# Nanobody mutants against an HTH gntR-type domain-containing protein

The target is an HTH gntR-type domain-containing protein.

Target sequence: MKDDGRPLFLRIAEQVENSIVDGTLATEAQVPSTNELAAFHRINPATAAKGVNQLVTDGILYKKRGIGMFVAEGARERLLERRRESFARQYLAPLMAEADKLGLAADELKKMIDGWGDRT

Starting nanobody (both chains numbered sequentially): QLQLVESGGGLVQAGGSLRLSCTASGFDYSYGWFRQGPGKEREFVASIVLIYSGTYYADSVKGRFTISRDNAKNTLYLQMNSLKSEDTAVYYCAASEDFQAGSIRFYDYWGKGTRVTVSS

This is the structural model for those sequences.
């Protein structure tokens, strides 16, 4: 798991979300237990529980009493919508701020985006 | 420092079988096999996501290839049966610290590859 400076429980939650978004965890699939997540990440079980419980609170996962946690129906779609809604704030706003510092006009940015696939 | 070392490539007749191996220690999450045929982009073949106990396959190899791992030996295997000429490629072992199955962009660690040639 890559260290990006965020709290561990958020990074664990994001890994599970990414598995849902890319289809590795299907709708209604059982998510690993907090103990299994803690063992894999070599972290405190309470930290793993905090990460997974955030997903339950957000309606991405749901609990079956005495069995475990499962991917909620519609979870992938909700995650994609949330990520699209936050995209401008997380990526576009920093991009525009840096472009302003560099004196890059909007037309120049559009040209860079249009040509990005050709440069890779 | 992590290394991925493939072996088992070679020349095989169509319809034949071959077993690839990859030694990799220190990864606890995802392993994959990818391949690059002549003039083609590197493509997903199979993966194993250990935390989910899941195996995943590209449609083109499903039913013919089997991915497995011997945890005691830290060795990943790809059993290739019913080989076809279109299976000719350099096969790469890859690893990820994420829970991703088939998305190449999440695999950060790569071996140097082993060549498989399937003759008609």
């Amino acid at each position: 798991m890559k260290d990006d400076g965020r709290p561990l429980f958020l990074r664990i939650a994001e890994q599970v979300e990414n598995s849902i978004v890319d289809g590795t965890l299907a709708t209604e699939a059982q998510v690993p237990s907090t103990n299994e997540l803690a063992a894999f990440h070599r972290i405190n079980p309470a930290t793993a529980a905090k990460g997974v419980n955030q997903l339950v609170t957000d309606g991405i996962l749901y609990k079956k009493r005495g069995i475990g946690m499962f991917v909620a129906e519609g979870a992938r779609e909700r995650l994609l919508e949330r990520r699209r809604e936050s995209f401008a704030r997380q990526y576009l706003a920093p991009l525009m701020a840096e472009a302003d510092k560099l004196g890059l006009a909007a037309d120049e940015l559009k040209k860079m985006i249009d040509g990005w696939g050709d440069r890779t | 420092q992590l290394q991925l070392v493939e072996s088992g490539g070679g020349l095989v007749q169509a319809g034949g079988s071959l077993r690839l191996s990859c030694t990799a220690s220190g990864f606890d999450y995802s392993y994959g096999w990818f391949r690059q045929g002549p003039g083609k982009e590197r493509e997903f073949v199979a993966s194993i996501v250990l935390i989910y106990s899941g195996t995943y396959y590209a449609d083109s190899v499903k039913g013919r290839f089997t991915i497995s791992r011997d945890n005691a030996k830290n060795t990943l295997y790809l059993q290739m049966n019913s080989l076809k000429s279109e299976d000719t490629a350099v096969y790469y072992c890859a690893a990820s610290e994420d829970f991703q199955a088939g998305s190449i962009r999440f695999y950060d660690y790569w071996g140097k590859g082993t060549r498989v040639t399937v003759s008609s």

All structures and effects on binding described here are computed, not measured.

## Tyr52→Phe

Tyr52→Phe lowers predicted affinity relative to the starting design, which remains the reference. The binder's tyrosine hydrogen-bonds to target Ser19 and rests against Ser19, Thr24, Leu25 and Pro32. Phenylalanine gives up the hydroxyl and adds nothing in return, a plausible cost, although the mutant's pose is uncertain.

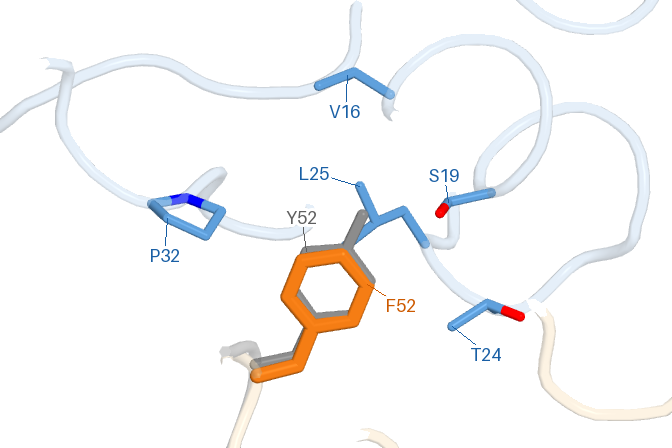
Tyr52→Phe, with the old side chain in gray, the new one in orange, and target Ser19, Thr24, Leu25 and Pro32 in blue. Dashes in these pictures mark polar contacts in a single prediction; the text goes by what most predictions agree on, which may be fewer bonds.

## Tyr56→Asp

Tyr56→Asp makes a poorer predicted binder and is dropped. The tyrosine lies against target Thr24 and hydrogen-bonds to its backbone. Aspartate cannot be placed reliably, but is probably too short to do the same.

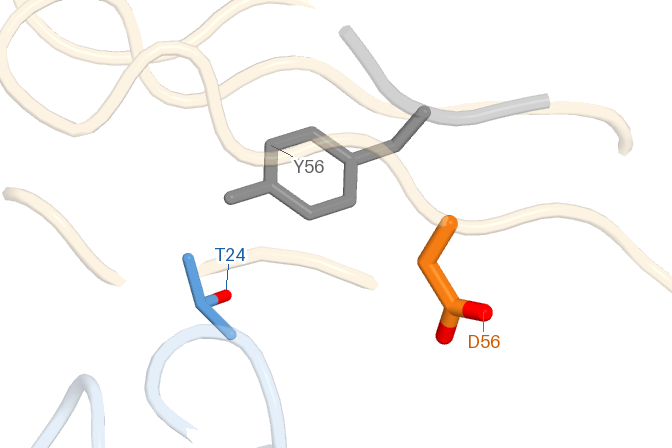
Tyr56→Asp beside target Thr24.

## Gln100→Lys

With Gln100→Lys, predicted affinity is lower, so the reference stands. Glutamine leans on target Asn18. The long, charged lysine may fit this spot badly, though there is no dependable model of its contacts.

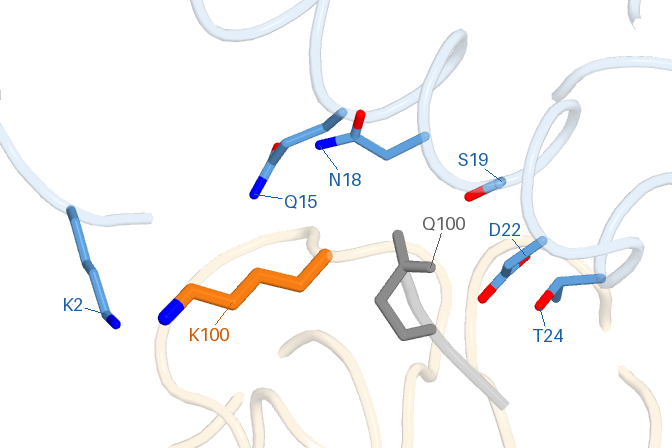
Gln100→Lys overlaid on the reference pose, near target Asn18, Ser19 and Asp22.

## Tyr29→Ile

The Tyr29→Ile mutant is a poorer predicted binder and is set aside. Tyrosine contacts target Met1, Phe40 and His41, with a hydrogen bond to the histidine. A branched aliphatic side chain may suit these aromatic neighbors less well than a ring does, but its placement is unresolved.

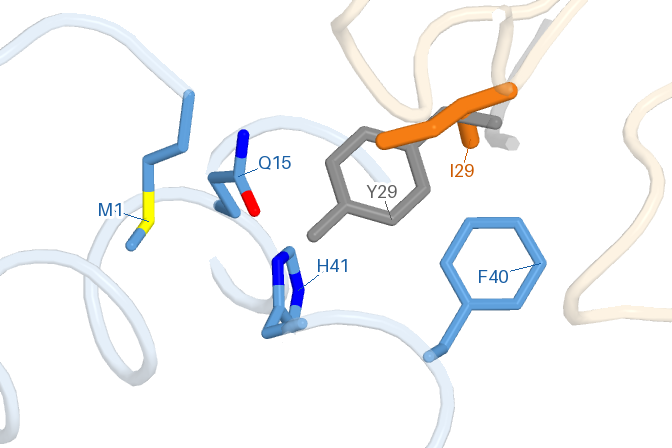
Tyr29→Ile with target Met1, Phe40 and His41.

## Leu50→Glu

Leu50→Glu leaves predicted affinity about the same, and leucine stays. It makes a hydrophobic contact with target Phe40, which glutamate only grazes. That contact therefore seems to contribute little.

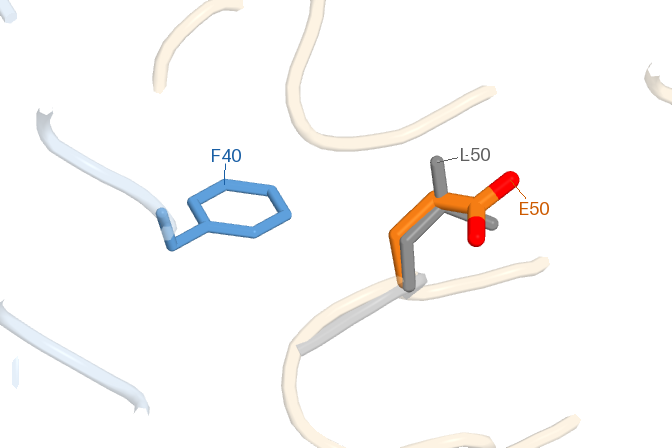
Leu50→Glu beside target Phe40.

## Tyr56→Asn

Predicted affinity falls with Tyr56→Asn, and the reference keeps its tyrosine. The mutant's pose is unclear. Since neutral asparagine also fares poorly, losing the ring and its reach to target Thr24 is a likelier explanation at this position than aspartate's charge.

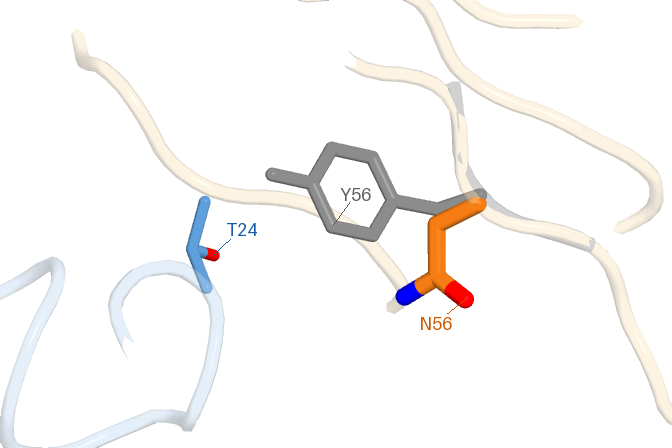
Tyr56→Asn overlaid on the reference pose, beside target Thr24.

## Asp108→Glu

Asp108→Glu gives a comparable predicted binder and is not adopted. Aspartate forms a salt bridge with target Lys2. Glutamate retains the negative charge, but the model is too uncertain to show whether the pairing survives.

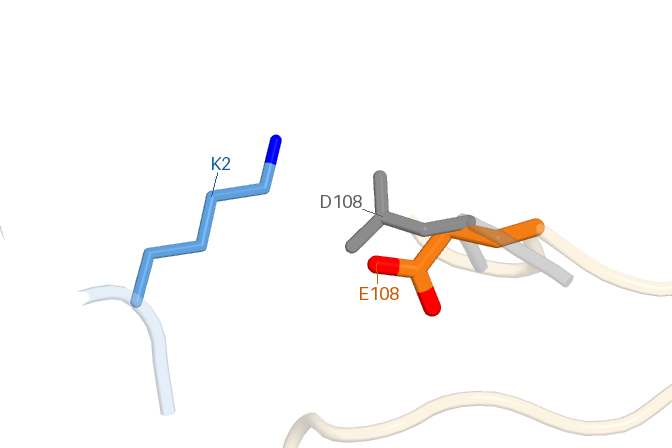
Asp108→Glu beside target Lys2.

## Glu97→Met

After Glu97→Met, predicted affinity is essentially unchanged, and glutamate stays. Its backbone hydrogen-bonds to target Gln15 and to the backbone of target Met1. Methionine has no reliable placement, but offers the same main-chain groups, which may explain the tolerance.

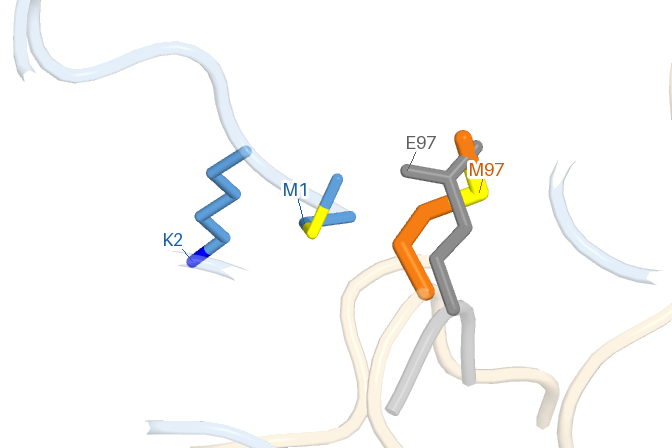
Glu97→Met with target Met1 and Lys2.

## Tyr29→Phe

Tyr29→Phe has little effect on predicted affinity and is not carried forward. Phenylalanine loses the contacts with target Phe40 and His41, including the hydrogen bond, and merely brushes Met1. The contacts do not explain why it is tolerated when isoleucine is not; perhaps a ring helps shape the binder's loop.

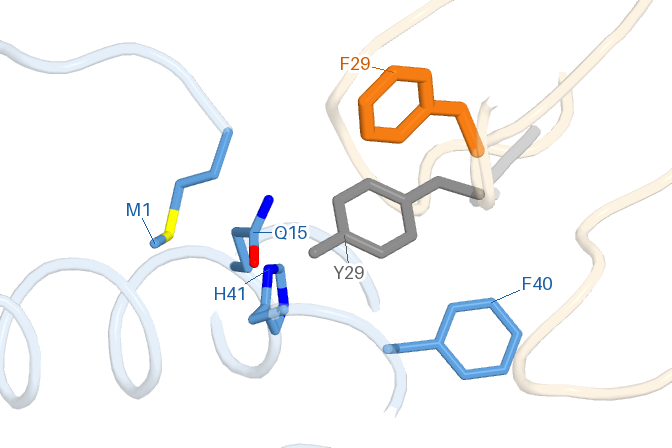
Tyr29→Phe with target Met1, Phe40 and His41.

## Gln100→Ser

Gln100→Ser makes a better predicted binder and becomes the reference. Where glutamine rests on target Asn18, serine hydrogen-bonds to target Asp22. Nearby, binder Asp98 moves its hydrogen bond from target Gln15 to Asn18 and settles against that residue, while binder Glu97 gains a bond to the backbone of target Lys2. Binder Tyr52 and Tyr56 lose their packing against target Ser19 and Thr24, respectively. A small polar residue may help both by pairing with the carboxylate and by leaving its neighbors room.

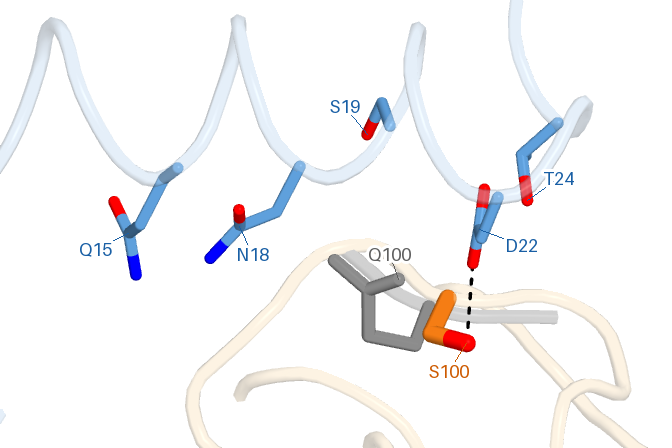
Gln100→Ser with target Gln15, Asn18 and Asp22.

## Asp28→Val, Phe99→Ser, Ala101→Gln and Asp108→Gln

Together, Asp28→Val, Phe99→Ser, Ala101→Gln and Asp108→Gln give much lower predicted affinity, and none is kept. In the reference, binder Phe99 nestles among target Gln15, Leu37, Phe40 and His41, a space serine is unlikely to fill. Binder Ala101 sits close against target Thr24, Asp108 pairs with target Lys2, and Asp28 hardly reaches target Phe40. Lost packing, crowding and lost charge could all contribute, but the mutations are not separated and the pose is uncertain.

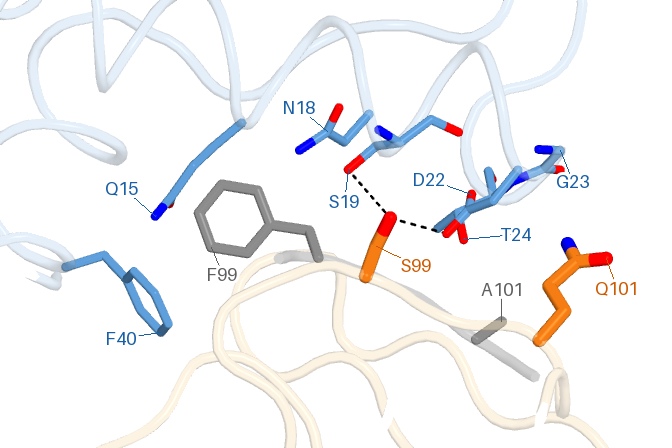
Phe99→Ser and Ala101→Gln with target Gln15, Ser19, Thr24 and Phe40.

## Tyr52→Arg

Tyr52→Arg yields a far poorer predicted binder and is rejected. Tyrosine bonds to target Ser19 and covers Thr24, Leu25 and Pro32. No trustworthy pose emerges for arginine, whose flexible, charged side chain probably matches this largely nonpolar patch badly.

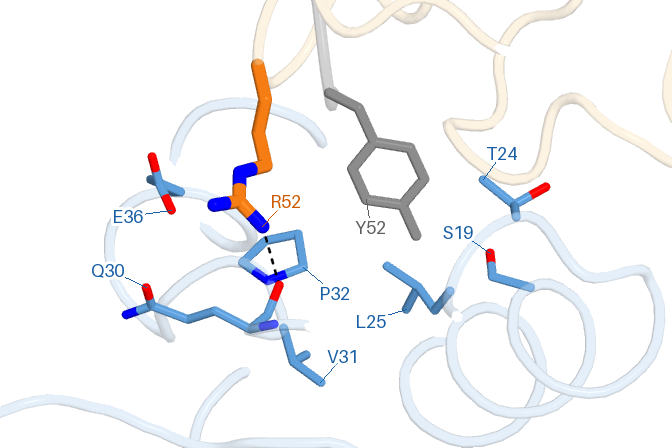
Tyr52→Arg with target Ser19, Thr24, Leu25, Pro32 and Glu36.

## Ser103→Val

Predicted affinity is lower with Ser103→Val, so serine stays. Both side chains touch target Asp22, and binder Tyr52 even regains its packing against target Ser19, so the contacts alone do not account for the result. Nonpolar methyl groups may be less welcome than a hydroxyl beside the carboxylate.

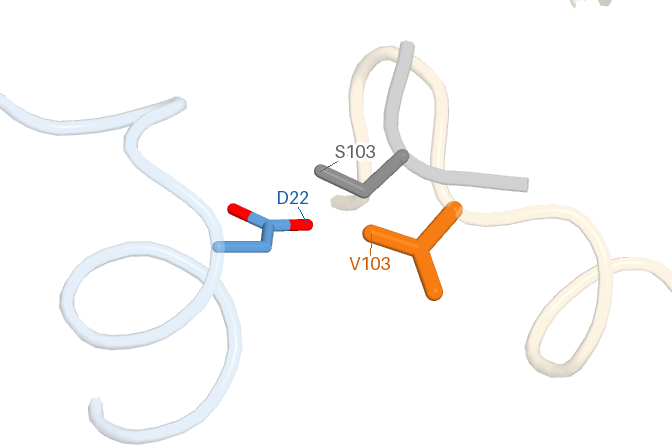
Ser103→Val beside target Asp22.

## Tyr52→Trp

Tyr52→Trp raises predicted affinity and joins Ser100 in the reference. Tryptophan keeps the contacts with target Thr24, Leu25 and Pro32 but lacks the hydrogen bond to Ser19; its broader ring may compensate. Elsewhere, target Arg11 gains a hydrogen bond with the backbone of binder Glu97 and a salt bridge with binder Asp98, while the bridge from binder Asp108 to target Lys2 is lost. Some of the benefit may therefore arise away from the mutation.

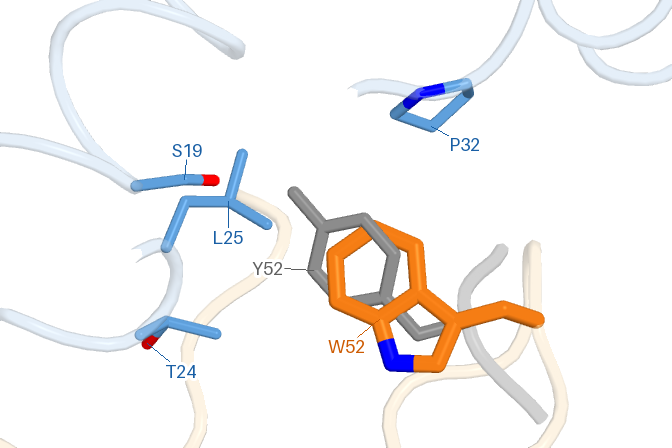
Tyr52→Trp with target Ser19, Thr24, Leu25 and Pro32.

## Asp28→Ile, Tyr29→Phe, Glu97→Tyr and Phe99→Val

The mutant combining Asp28→Ile, Tyr29→Phe, Glu97→Tyr and Phe99→Val is a much poorer predicted binder and is discarded. In the reference, binder Asp28 and Tyr29 both touch target Phe40, Glu97 forms a salt bridge with target Arg11, and Phe99 lies against target Gln15, Leu37, Phe40 and His41. The new contacts cannot be modelled with confidence. Tyr29→Phe alone is neutral in the starting design, which casts suspicion on the others, perhaps the lost charge at 97 or the lost ring at 99.

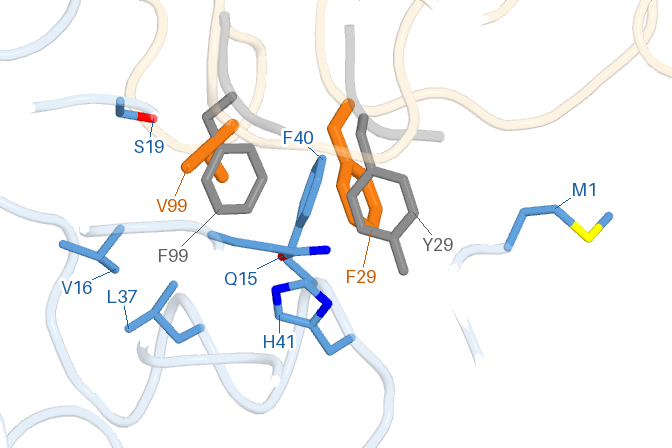
Phe99→Val and Tyr29→Phe with target Met1, Gln15, Leu37, Phe40 and His41.

## Trp52→Tyr, Phe99→Trp, Gly102→Tyr and Ser103→Thr

With Trp52→Tyr, Phe99→Trp, Gly102→Tyr and Ser103→Thr, predicted affinity is higher, and all four enter the reference. Binder Tyr52 recovers its hydrogen bond to target Ser19. Trp99 keeps phenylalanine's contacts with target Gln15, Leu37 and His41, exchanges Phe40 for Val16, and bonds through its backbone to Gln15 as well as Ser19.

Binder Gly102 has no stable contact, whereas Tyr102 lies along target Asp22, Gly23 and Thr24 and bonds to Asp22 through its backbone. Binder Thr103 turns serine's simple contact with that aspartate into a hydrogen bond. Among other shifts, binder Tyr56 returns to target Thr24, Ile51 leaves target Pro32, and the Glu97 backbone trades target Arg11 and Gln15 for Met1. Added aromatic surface and fuller bonding to target Asp22 plausibly help, but no single mutation can take the credit.

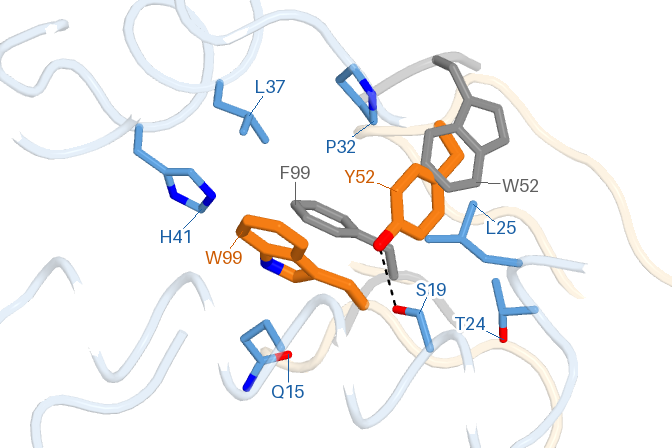
Phe99→Trp and Trp52→Tyr with target Gln15, Ser19, Pro32, Leu37 and His41.

## Tyr52→Ile, Ala101→Trp, Tyr102→Thr and Thr103→Ser

Predicted affinity drops sharply with Tyr52→Ile, Ala101→Trp, Tyr102→Thr and Thr103→Ser, leaving the reference unchanged. All four original residues contact the target loop from Asp22 to Leu25. The mutant removes two rings from that loop and puts a bulky one where alanine sits snugly against target Thr24. Either change could be costly, though no reliable pose is available to show it.

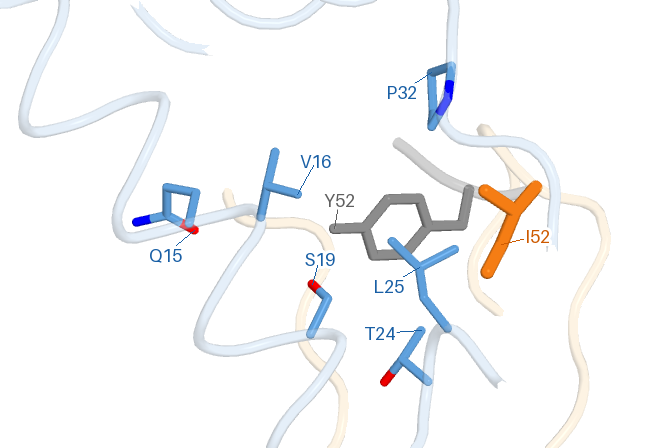
Tyr52→Ile with target Ser19, Thr24, Leu25 and Pro32.

## Phe106→Tyr

Phe106→Tyr is about level with the reference in predicted affinity and is not retained. Either ring rests on target Asn18, and the added hydroxyl finds no target partner. Binder Glu97 gains a hydrogen bond to the backbone of target Lys2, without evident benefit.

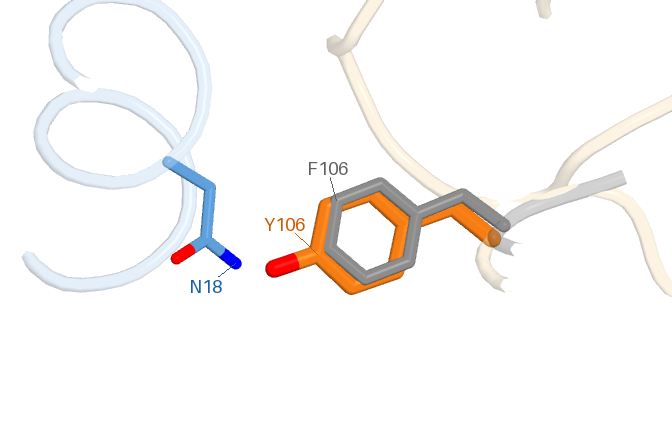
Phe106→Tyr beside target Asn18.

## Tyr52→Ala, Ser100→Thr, Tyr102→Arg and Arg105→Asn

Combining Tyr52→Ala, Ser100→Thr, Tyr102→Arg and Arg105→Asn produces a far poorer predicted binder, so the reference holds. Binder Ser100 and Arg105 only skim the target in this reference, while both tyrosines lie firmly against the loop around target Thr24. Losing those rings is the likeliest cause, although the pose is unresolved and the effects are confounded.

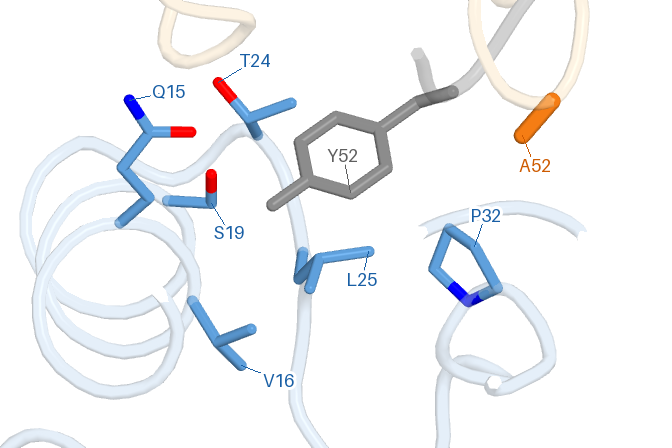
Tyr52→Ala with target Ser19, Thr24, Leu25 and Pro32.

## The best design and what the predictions favor

The best design differs from the start by Phe99→Trp, Gln100→Ser, Gly102→Tyr and Ser103→Thr. Its predicted affinity is far higher, and its interface is modelled with moderate confidence.

Final sequence: QLQLVESGGGLVQAGGSLRLSCTASGFDYSYGWFRQGPGKEREFVASIVLIYSGTYYADSVKGRFTISRDNAKNTLYLQMNSLKSEDTAVYYCAASEDWSAYTIRFYDYWGKGTRVTVSS

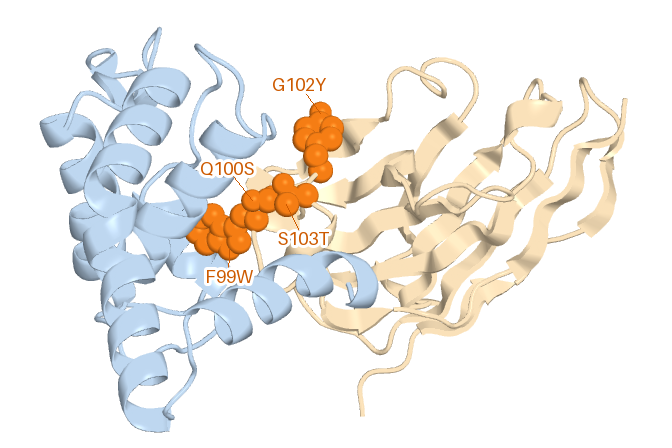
The final complex, with the target in pale blue, the binder in pale orange and side chains that differ from the start as orange spheres.

The predictions favor large aromatics at binder positions 52 and 99: tyrosine or tryptophan at 52 over target Thr24, Leu25 and Pro32, and tryptophan at 99 against the helical residues Gln15, Val16, Leu37 and His41. Binder Tyr56, Ala101 and Tyr102 add cover around target Thr24, while small hydroxyl-bearing residues at 100 and 103 suit the surroundings of target Asp22. The preferences at 99, 101 and 102, and for threonine at 103, rest on combined mutants only.

Binder positions 50, 97, 106 and 108 tolerate the single substitutions tried. The predictions disfavor phenylalanine or arginine at 52, short polar residues at 56, isoleucine at 29, lysine at 100 and valine at 103. Above all, they argue for keeping the rings at 52 and 99, since every mutant with a large predicted loss lacks one of them.